# Antibody Fv design against a phage gp6-like head-tail connector protein

The target is the phage gp6-like head-tail connector protein from Rhizobiaceae.

Target sequence: MDQTRRFDDLDGGEAAGTARLNLEARMTVLEIVSITSLAMALDTSENANVDHAKGIASLILDTVHHRCRELGMTDEGSQSAHRYADELLSTALLSLYPNG

Starting Fv, numbered sequentially along each chain: VH: DVQLQESGPSLVKPSQTLSLTCSVTGDSITSNEWSWIRKFPGNRLEYMGYVNRDGGTVYNPSLKSRISITRDTSKNQYYLDLNSVTTEDTATYYCANNSLEYWGQGTLVTVSA VL: DIVLTQSPATLSVTPGNSVSLSCRASQSVLTALHWYQQKSHESPRLLIKYASLSMSGIPSRFSGSGSGTDFTLSINSVETEDFGMYFCQQDATSSRTFGGGTKLEIK

Computed backbone of the complex, before any changes:
Amino acid sequence: MDQTRRFDDLDGGEAAGTARLNLEARMTVLEIVSITSLAMALDTSENANVDHAKGIASLILDTVHHRCRELGMTDEGSQSAHRYADELLSTALLSLYPNG
Amino acid sequence: DVQLQESGPSLVKPSQTLSLTCSVTGDSITSNEWSWIRKFPGNRLEYMGYVNRDGGTVYNPSLKSRISITRDTSKNQYYLDLNSVTTEDTATYYCANNSLEYWGQGTLVTVSA
Amino acid sequence: DIVLTQSPATLSVTPGNSVSLSCRASQSVLTALHWYQQKSHESPRLLIKYASLSMSGIPSRFSGSGSGTDFTLSINSVETEDFGMYFCQQDATSSRTFGGGTKLEIK
Repeated sequence: MDQTRRFDDLDGGEAAGTARLNLEARMTVLEIVSITSLAMALDTSENANVDHAKGIASLILDTVHHRCRELGMTDEGSQSAHRYADELLSTALLSLYPNG
Repeated sequence: DVQLQESGPSLVKPSQTLSLTCSVTGDSITSNEWSWIRKFPGNRLEYMGYVNRDGGTVYNPSLKSRISITRDTSKNQYYLDLNSVTTEDTATYYCANNSLEYWGQGTLVTVSA
Repeated sequence: DIVLTQSPATLSVTPGNSVSLSCRASQSVLTALHWYQQKSHESPRLLIKYASLSMSGIPSRFSGSGSGTDFTLSINSVETEDFGMYFCQQDATSSRTFGGGTKLEIK
């Protein structure tokens, strides 16, 4: 049951504020899910697996760069995507290895 | 393991086209992306470009009017063509995968009259 | 085009001592900065990707740091097999520019 549909999406100041809040909430959830999933994928129980975590992080960044080039993104757009990927990866890695 | 081997002429005359072949073993040419890099006398490295999985290419802007990277999937090879060479194109040429983790041994090409 | 300036051009070190190699970019490359080692008559060897992510099999004495325009490759307790050329390389633009290199040599 979708309770948000009972209040029609509204145009105007309050409707724009509600849509913005909904978008911000969705982005927050996606960010939390992404960081948690990365932490689980990067999690190592021993020091030997730190190389594996670095390998996964490198693969993610490579994939972001390759996809940006395939989409024909500008250098500025590609750098924005890289910055966000770095933020997610850094957050996940700091949660697992706070001192590096 | 992926292995790459460059081959082609070691001497090319100015204004001609420099043509090199990279033979890839241990991976299919269509399963990865493949690069060319060159090293000038004096230890300066220059990234030249790559061919992606679909056969599309991305080139260093400094070379875009002169460079062509192609491939032959039946031979598991990819190629470098550099047009209108001058003595300034004298370098050791390397093939590599796009992440630049696996490199060939390099082949010296001299451009001289 | 992004210029990468490596300093010093030559670094003389006694084995066992630690060194830091500098790479400065003319504009921000975020963390899209990689480090390579090249010994005489060998192909380049990728050491570190994305400023700080060491490749598998690289000795732990190698580490990278930095973001934006200033980057450092650190080698703790240099060993005799570490002598050679070191290059940084940016991956923020399609030119994927290399620095001019630092020669690490025995003092």

Both the structures and the changes in binding described here are computer predictions, not laboratory measurements.

## Light CDR3 and CDR2 along the target helices

The first mutant carries light Asp91→Ser, in CDR3, and its predicted affinity falls. In the starting design, light Asp91 forms a salt bridge with target Arg69, and its backbone hydrogen-bonds to target His65 and Arg69. The mutant cannot be placed reliably on the target. Serine has no charge, so it plausibly leaves the repulsion between light Arg96 and target Arg69 unbalanced.

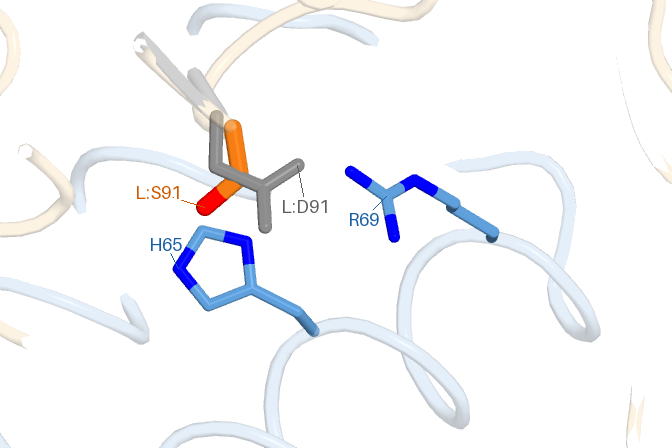
Light Asp91→Ser is laid onto the earlier pose, with the old side chain gray, the new one orange, and target His65 and Arg69 blue. Here and below, any dashes link polar atoms that lie close in one sampled model; the text follows the consensus of the predictions, so the two can differ.

Combining heavy Tyr50→Leu with light Leu30→Arg, Tyr50→Phe and Leu53→Val gives a mutant predicted to bind worse. Its position is uncertain, so the old contacts are the only guide. Light Tyr50 lies against target Ser58, Leu61, Asp62, His65 and His82, and hydrogen-bonds to both the side chain and backbone of Asp62. Phenylalanine lacks the hydroxyl for those bonds, while arginine at light 30 would bring positive charge near target Arg83. Either could contribute.

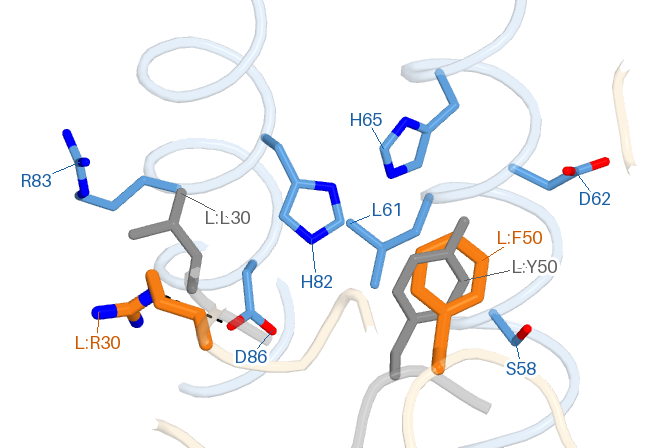
Light Tyr50→Phe and Leu30→Arg are shown with target Ser58, Leu61, Asp62, His65, His82, Arg83 and Asp86.

With heavy Ser99→Thr and light Ala32→Ser, Asp91→Ser and Arg96→Asn, predicted affinity is about unchanged, and the starting design remains the parent sequence. The salt bridge from light 91 to target Arg69 disappears, but so does the like charge at light 96, which may be why serine is tolerated this time. Heavy Thr99 also settles against target Asp62, and light Lys49 gains a hydrogen bond to target Ser58.

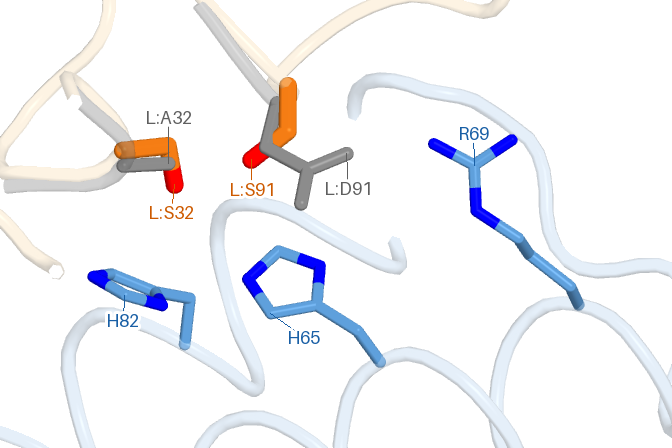
Light Asp91→Ser and Ala32→Ser appear beside target His65, Arg69 and His82.

## Light CDR1 and its neighbors around target His82

Light Leu30→Tyr, Tyr50→Ser, Leu53→Gln and Ala92→Pro together are expected to hurt. No dependable arrangement of the complex emerges. Serine is too small to cover the surface under light Tyr50, and glutamine puts a polar group where light Leu53 meets target Lys54, Ala57 and Ser58. Lost packing is a reasonable explanation, though no replacement is isolated.

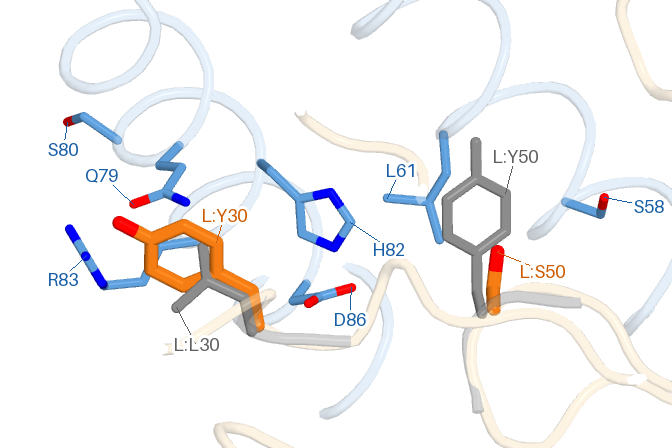
Light Tyr50→Ser and Leu30→Tyr are overlaid on the earlier pose near target Ser58, Leu61, Gln79, His82 and Arg83.

Predicted affinity rises with the single replacement light Ala32→Gln, in CDR1. Alanine scarcely reaches target His65 and His82, whereas glutamine rests against both and hydrogen-bonds to His65. The longer polar side chain appears to fill unused space between the histidines. Elsewhere, heavy Glu33 gains a salt bridge with target Arg69 and heavy Arg53 a hydrogen bond to target His66, while light Tyr50 loses its packing against target Asp62. This mutant becomes the parent sequence.

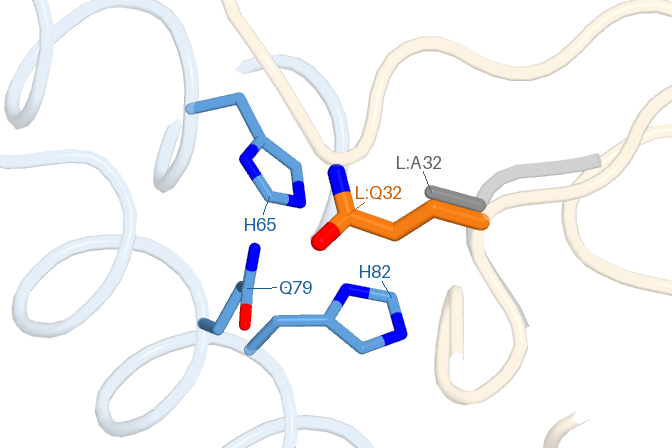
Light Ala32→Gln is shown with target His65, Gln79 and His82.

The pair heavy Asn98→Phe and light Leu30→Asp is predicted to bind better, and both replacements are carried forward. In heavy CDR3, Asn98 only grazes target Arg69 in the parent sequence, while the phenylalanine ring lies against target His65 and Arg69. Light Leu30 offers only nonpolar contact to target Gln79, His82 and Arg83. Aspartate seems a closer match for that polar patch, hydrogen-bonding to Gln79 and forming a salt bridge with Arg83. Light Gln32 loses its hold on target His65, and the net gain cannot be divided between the two replacements.

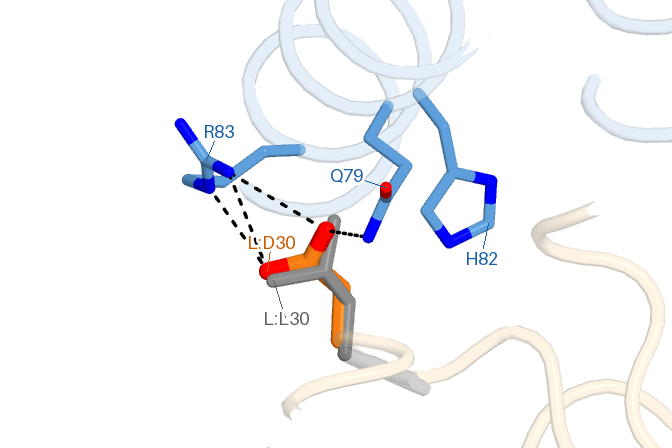
Light Leu30→Asp appears with target Gln79, His82 and Arg83.

## The helix face from target Ser58 to Arg69

Light Tyr50→Phe with light Leu53→Arg makes predicted affinity fall sharply. The Fv is modelled in a different orientation, where light Arg53 pairs with target Asp62 and light Phe50 sits against target Gln79 and His82. The new salt bridge apparently cannot make up for the tyrosine's hydrogen bonds and the leucine's fit against target Lys54, Ala57 and Ser58.

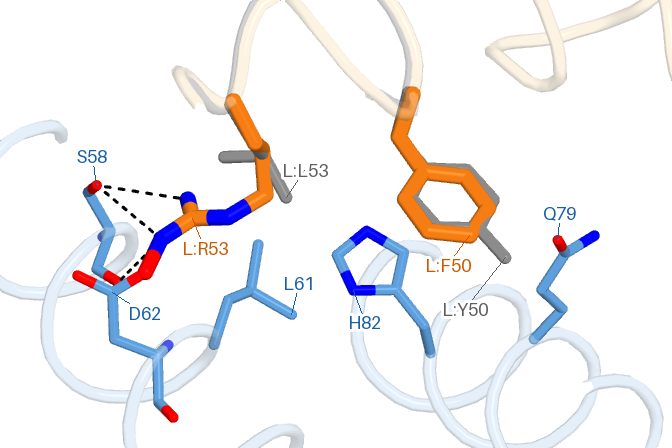
Light Leu53→Arg and Tyr50→Phe are shown near target Ser58, Leu61, Asp62, Gln79 and His82, with the old binder laid onto the new pose.

A mutant with heavy Phe98→Glu and light Ser54→Gly is far inferior by the score. Glutamate hydrogen-bonds to target His65 and His66 but gives up the ring's contact with His65 and Arg69. Light Arg96 now lies near the like charge of target Arg69, and light Thr31 loses its hydrogen bond to target Asp86. Light 54 hardly meets the target either way, so heavy 98 is the likelier cause, although glycine could loosen light CDR2.

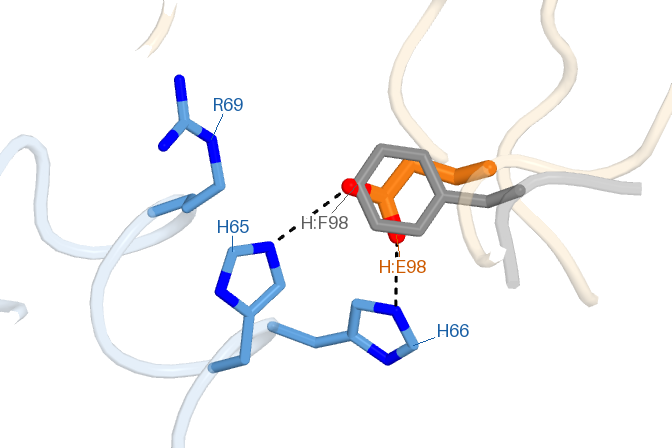
Heavy Phe98→Glu is shown with target His65, His66 and Arg69.

Predicted affinity is much lower after light Lys49→Phe and Asp91→Glu. Light Lys49, a framework residue, makes a salt bridge with target Asp62 and a hydrogen bond to target Ser58, and phenylalanine can supply neither. At light 91, glutamate keeps the charge but may be too long beside target His65. The modelled complex is too uncertain to confirm either idea.

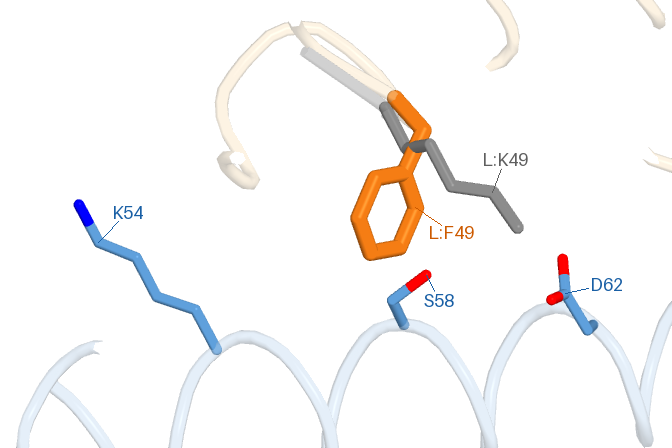
Light Lys49→Phe is laid onto the earlier pose beside target Lys54, Ser58 and Asp62.

Heavy Glu33→Gln and Phe98→Ser, together with light Tyr50→His and Thr93→Ile, are expected to hurt badly. The Fv finds no convincing position. These replacements remove the charge that pairs with target Arg69 and the ring covering target His65 and Arg69. They also shorten the side chain that bonds to target Asp62 and put a nonpolar one beside target Asp75, so several losses may add up.

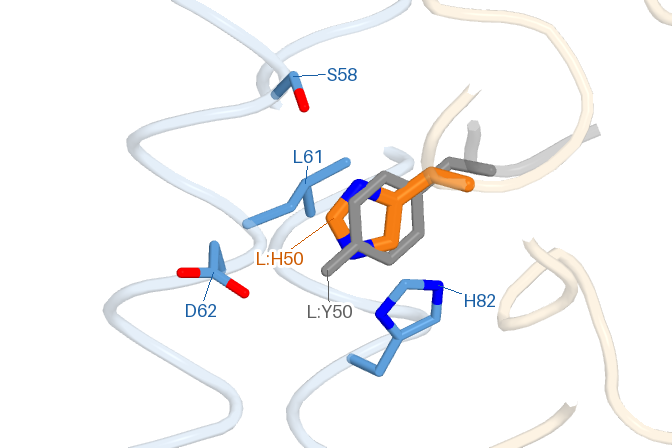
Light Tyr50→His appears with target Ser58, Leu61, Asp62 and His82.

## The light-chain loops around target His65 and His82

Light Arg96→Tyr alone, in CDR3, is predicted to bind far worse. The arginine has no consistent contact with the target in the parent sequence, and the mutant yields no trustworthy complex, so the contacts do not explain this result.

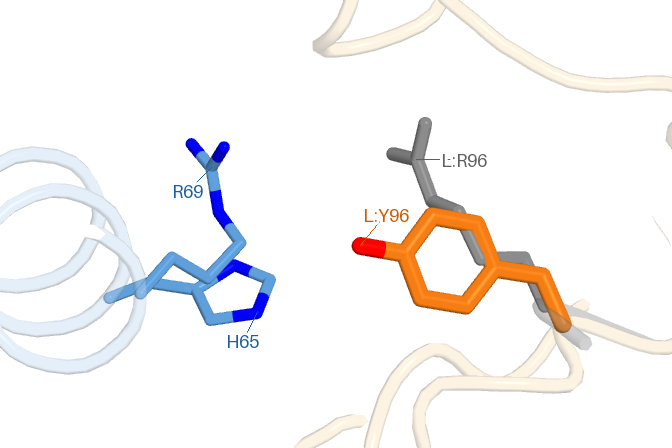
Light Arg96→Tyr is overlaid on the earlier pose near target His65 and Arg69.

Predicted affinity falls steeply for heavy Phe98→Leu with light Ser28→His, Asp30→Gly and Tyr50→Trp. The mutant's placement is unresolved. Glycine cannot keep the aspartate's side-chain bonds to target Gln79 and Arg83, and tryptophan brings extra bulk but no hydroxyl to target Asp62. Light Ser28 bonds to target Gln79 through the backbone, so its replacement may matter less.

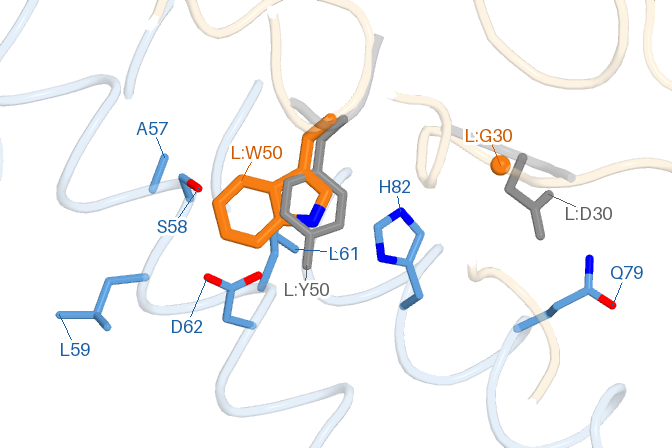
Light Tyr50→Trp and Asp30→Gly are laid onto the earlier pose near target Ser58, Leu61, Asp62, Gln79 and His82.

On its own, light Asp91→Ile leaves predicted affinity much lower. Aspartate sits against target His65, which isoleucine only brushes. Target Arg69 also loses both its salt bridge with heavy Glu33 and its contact with heavy Phe98, suggesting that the disturbance spreads to the heavy chain.

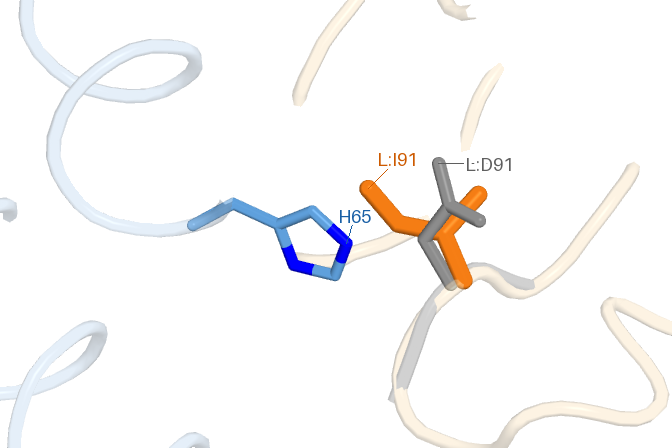
Light Asp91→Ile is shown beside target His65.

Light Ser52→Arg, Leu53→Phe, Asp91→Ile and Arg96→Tyr together are superior by the score, and all four enter the parent sequence. In CDR2, light Ser52 only skims target Lys54, whereas arginine reaches target Asp86 for a salt bridge and Ser90 for a hydrogen bond. Light Phe53 keeps the leucine's contacts and extends to target Leu93. In CDR3, light Ile91 and Tyr96 both lie against target His65, and the tyrosine hydrogen-bonds to it. Heavy Glu33 and Phe98 trade contacts with target Arg69 for packing against His66.

Each of the two CDR3 replacements is expected to hurt greatly alone. They may suit each other because they remove opposite charges together, or the CDR2 gains may outweigh their cost.

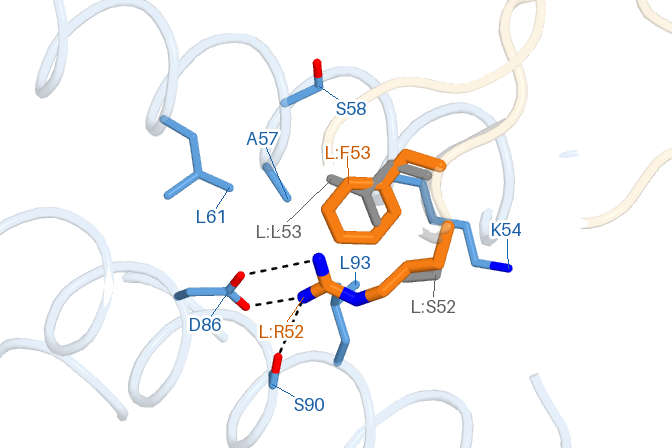
Light Leu53→Phe and Ser52→Arg appear with target Lys54, Ala57, Ser58, Leu61, Asp86, Ser90 and Leu93.

The mutant bearing light Ser28→Leu, Asp30→Glu, Tyr50→Ile and Thr93→Tyr is predicted to bind much worse. It has no well-defined position on the target. Isoleucine offers neither the flat ring that covers target Ser58, Leu61 and His82 nor the hydroxyl for target Asp62. That is a likely cause, though the larger side chains facing target Arg83 and Asp75 could also fit poorly.

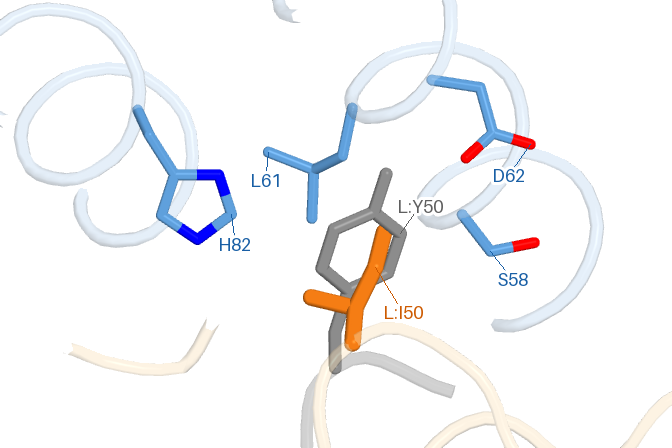
Light Tyr50→Ile is shown with target Ser58, Leu61, Asp62 and His82.

## The heavy chain at target His66, Arg69 and Glu70

Heavy Glu33→Ile with light Ile91→Ser leaves predicted affinity about level, so the parent sequence stays. In heavy CDR1, isoleucine gives up the hydrogen bond to target His66 but rests against His66 and Glu70, and heavy Arg53 gains a salt bridge with target Glu70. Light Ser91 makes less contact with target His65 than isoleucine does. Gains and losses seem to cancel.

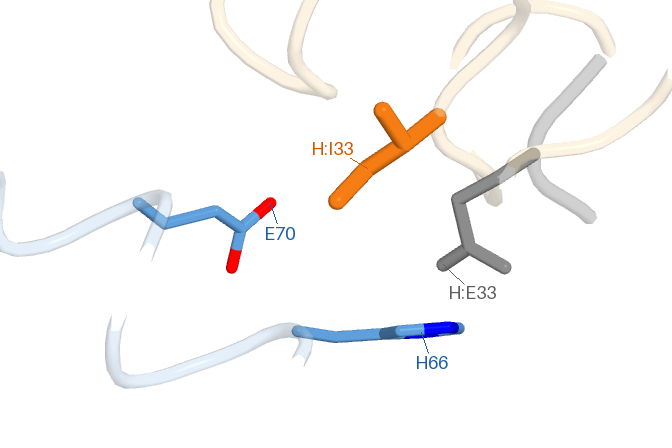
Heavy Glu33→Ile appears beside target His66 and Glu70.

Heavy Tyr50→Leu and Phe98→Tyr together are expected to make little difference, and neither is kept. In CDR2, heavy Leu50 presses against target Arg69, which the original tyrosine hardly reaches. Heavy Tyr98 also meets Arg69 and hydrogen-bonds to target His65, while heavy Glu33 regains its salt bridge with Arg69. However, light Ala92 and Tyr96 lose their hydrogen bonds to target Arg69 and His65, respectively, so the two chains may simply be exchanging partners.

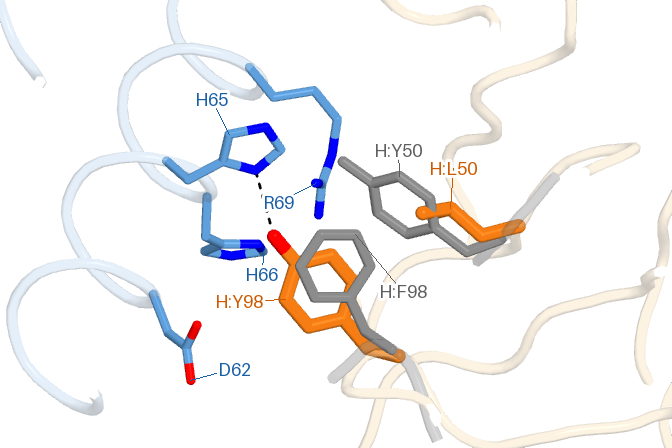
Heavy Phe98→Tyr and Tyr50→Leu are shown with target Asp62, His65, His66 and Arg69.

## The whole interface

The best design overall carries heavy Asn98→Phe and light Leu30→Asp, Ala32→Gln, Ser52→Arg, Leu53→Phe, Asp91→Ile and Arg96→Tyr. Its predicted affinity is far higher than that of the starting design, and its interface is modelled with moderate confidence.

Final Fv: VH: DVQLQESGPSLVKPSQTLSLTCSVTGDSITSNEWSWIRKFPGNRLEYMGYVNRDGGTVYNPSLKSRISITRDTSKNQYYLDLNSVTTEDTATYYCANFSLEYWGQGTLVTVSA VL: DIVLTQSPATLSVTPGNSVSLSCRASQSVDTQLHWYQQKSHESPRLLIKYARFSMSGIPSRFSGSGSGTDFTLSINSVETEDFGMYFCQQIATSSYTFGGGTKLEIK

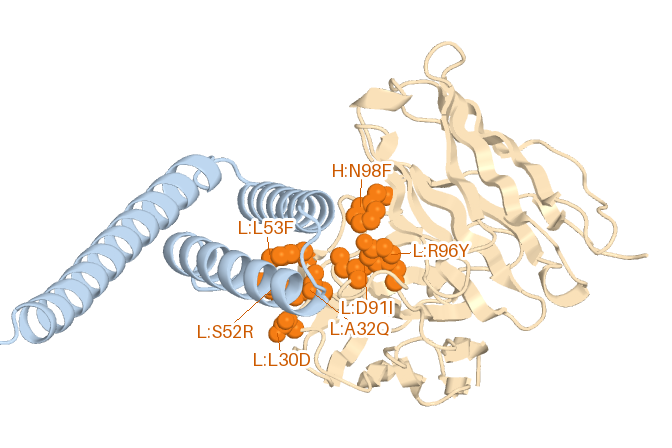
The final complex shows the target in pale blue and the binder in pale orange, with side chains that differ from the start as orange spheres.

The predictions favor an interface carried mostly by the light chain, with light Lys49 and Tyr50 holding target Asp62. Every mutant that replaces this tyrosine, whether with Phe, Ser, His, Trp or Ile, has lower predicted affinity, although none changes it alone. The clearest single gain is glutamine at light 32, a polar side chain long enough to reach target His82. Favored as parts of combinations are aspartate at light 30 for target Arg83, arginine at light 52 for target Asp86, and a large nonpolar ring at light 53 for target Ala57 and Leu93.

Around target His65, the predictions favor an aromatic residue at heavy 98, with Phe or Tyr appearing in comparable designs and Glu, Ser or Leu only in much poorer ones. Light 91 and 96 are best treated as a pair, because an uncharged residue at either is tolerated only in mutants where the other is uncharged too. Heavy 33 and 50 appear more permissive. The changes to avoid, on this computed evidence, are removing just one charge of that light CDR3 pair, stripping the ring from heavy 98, and giving up the lysine or tyrosine that meets target Asp62.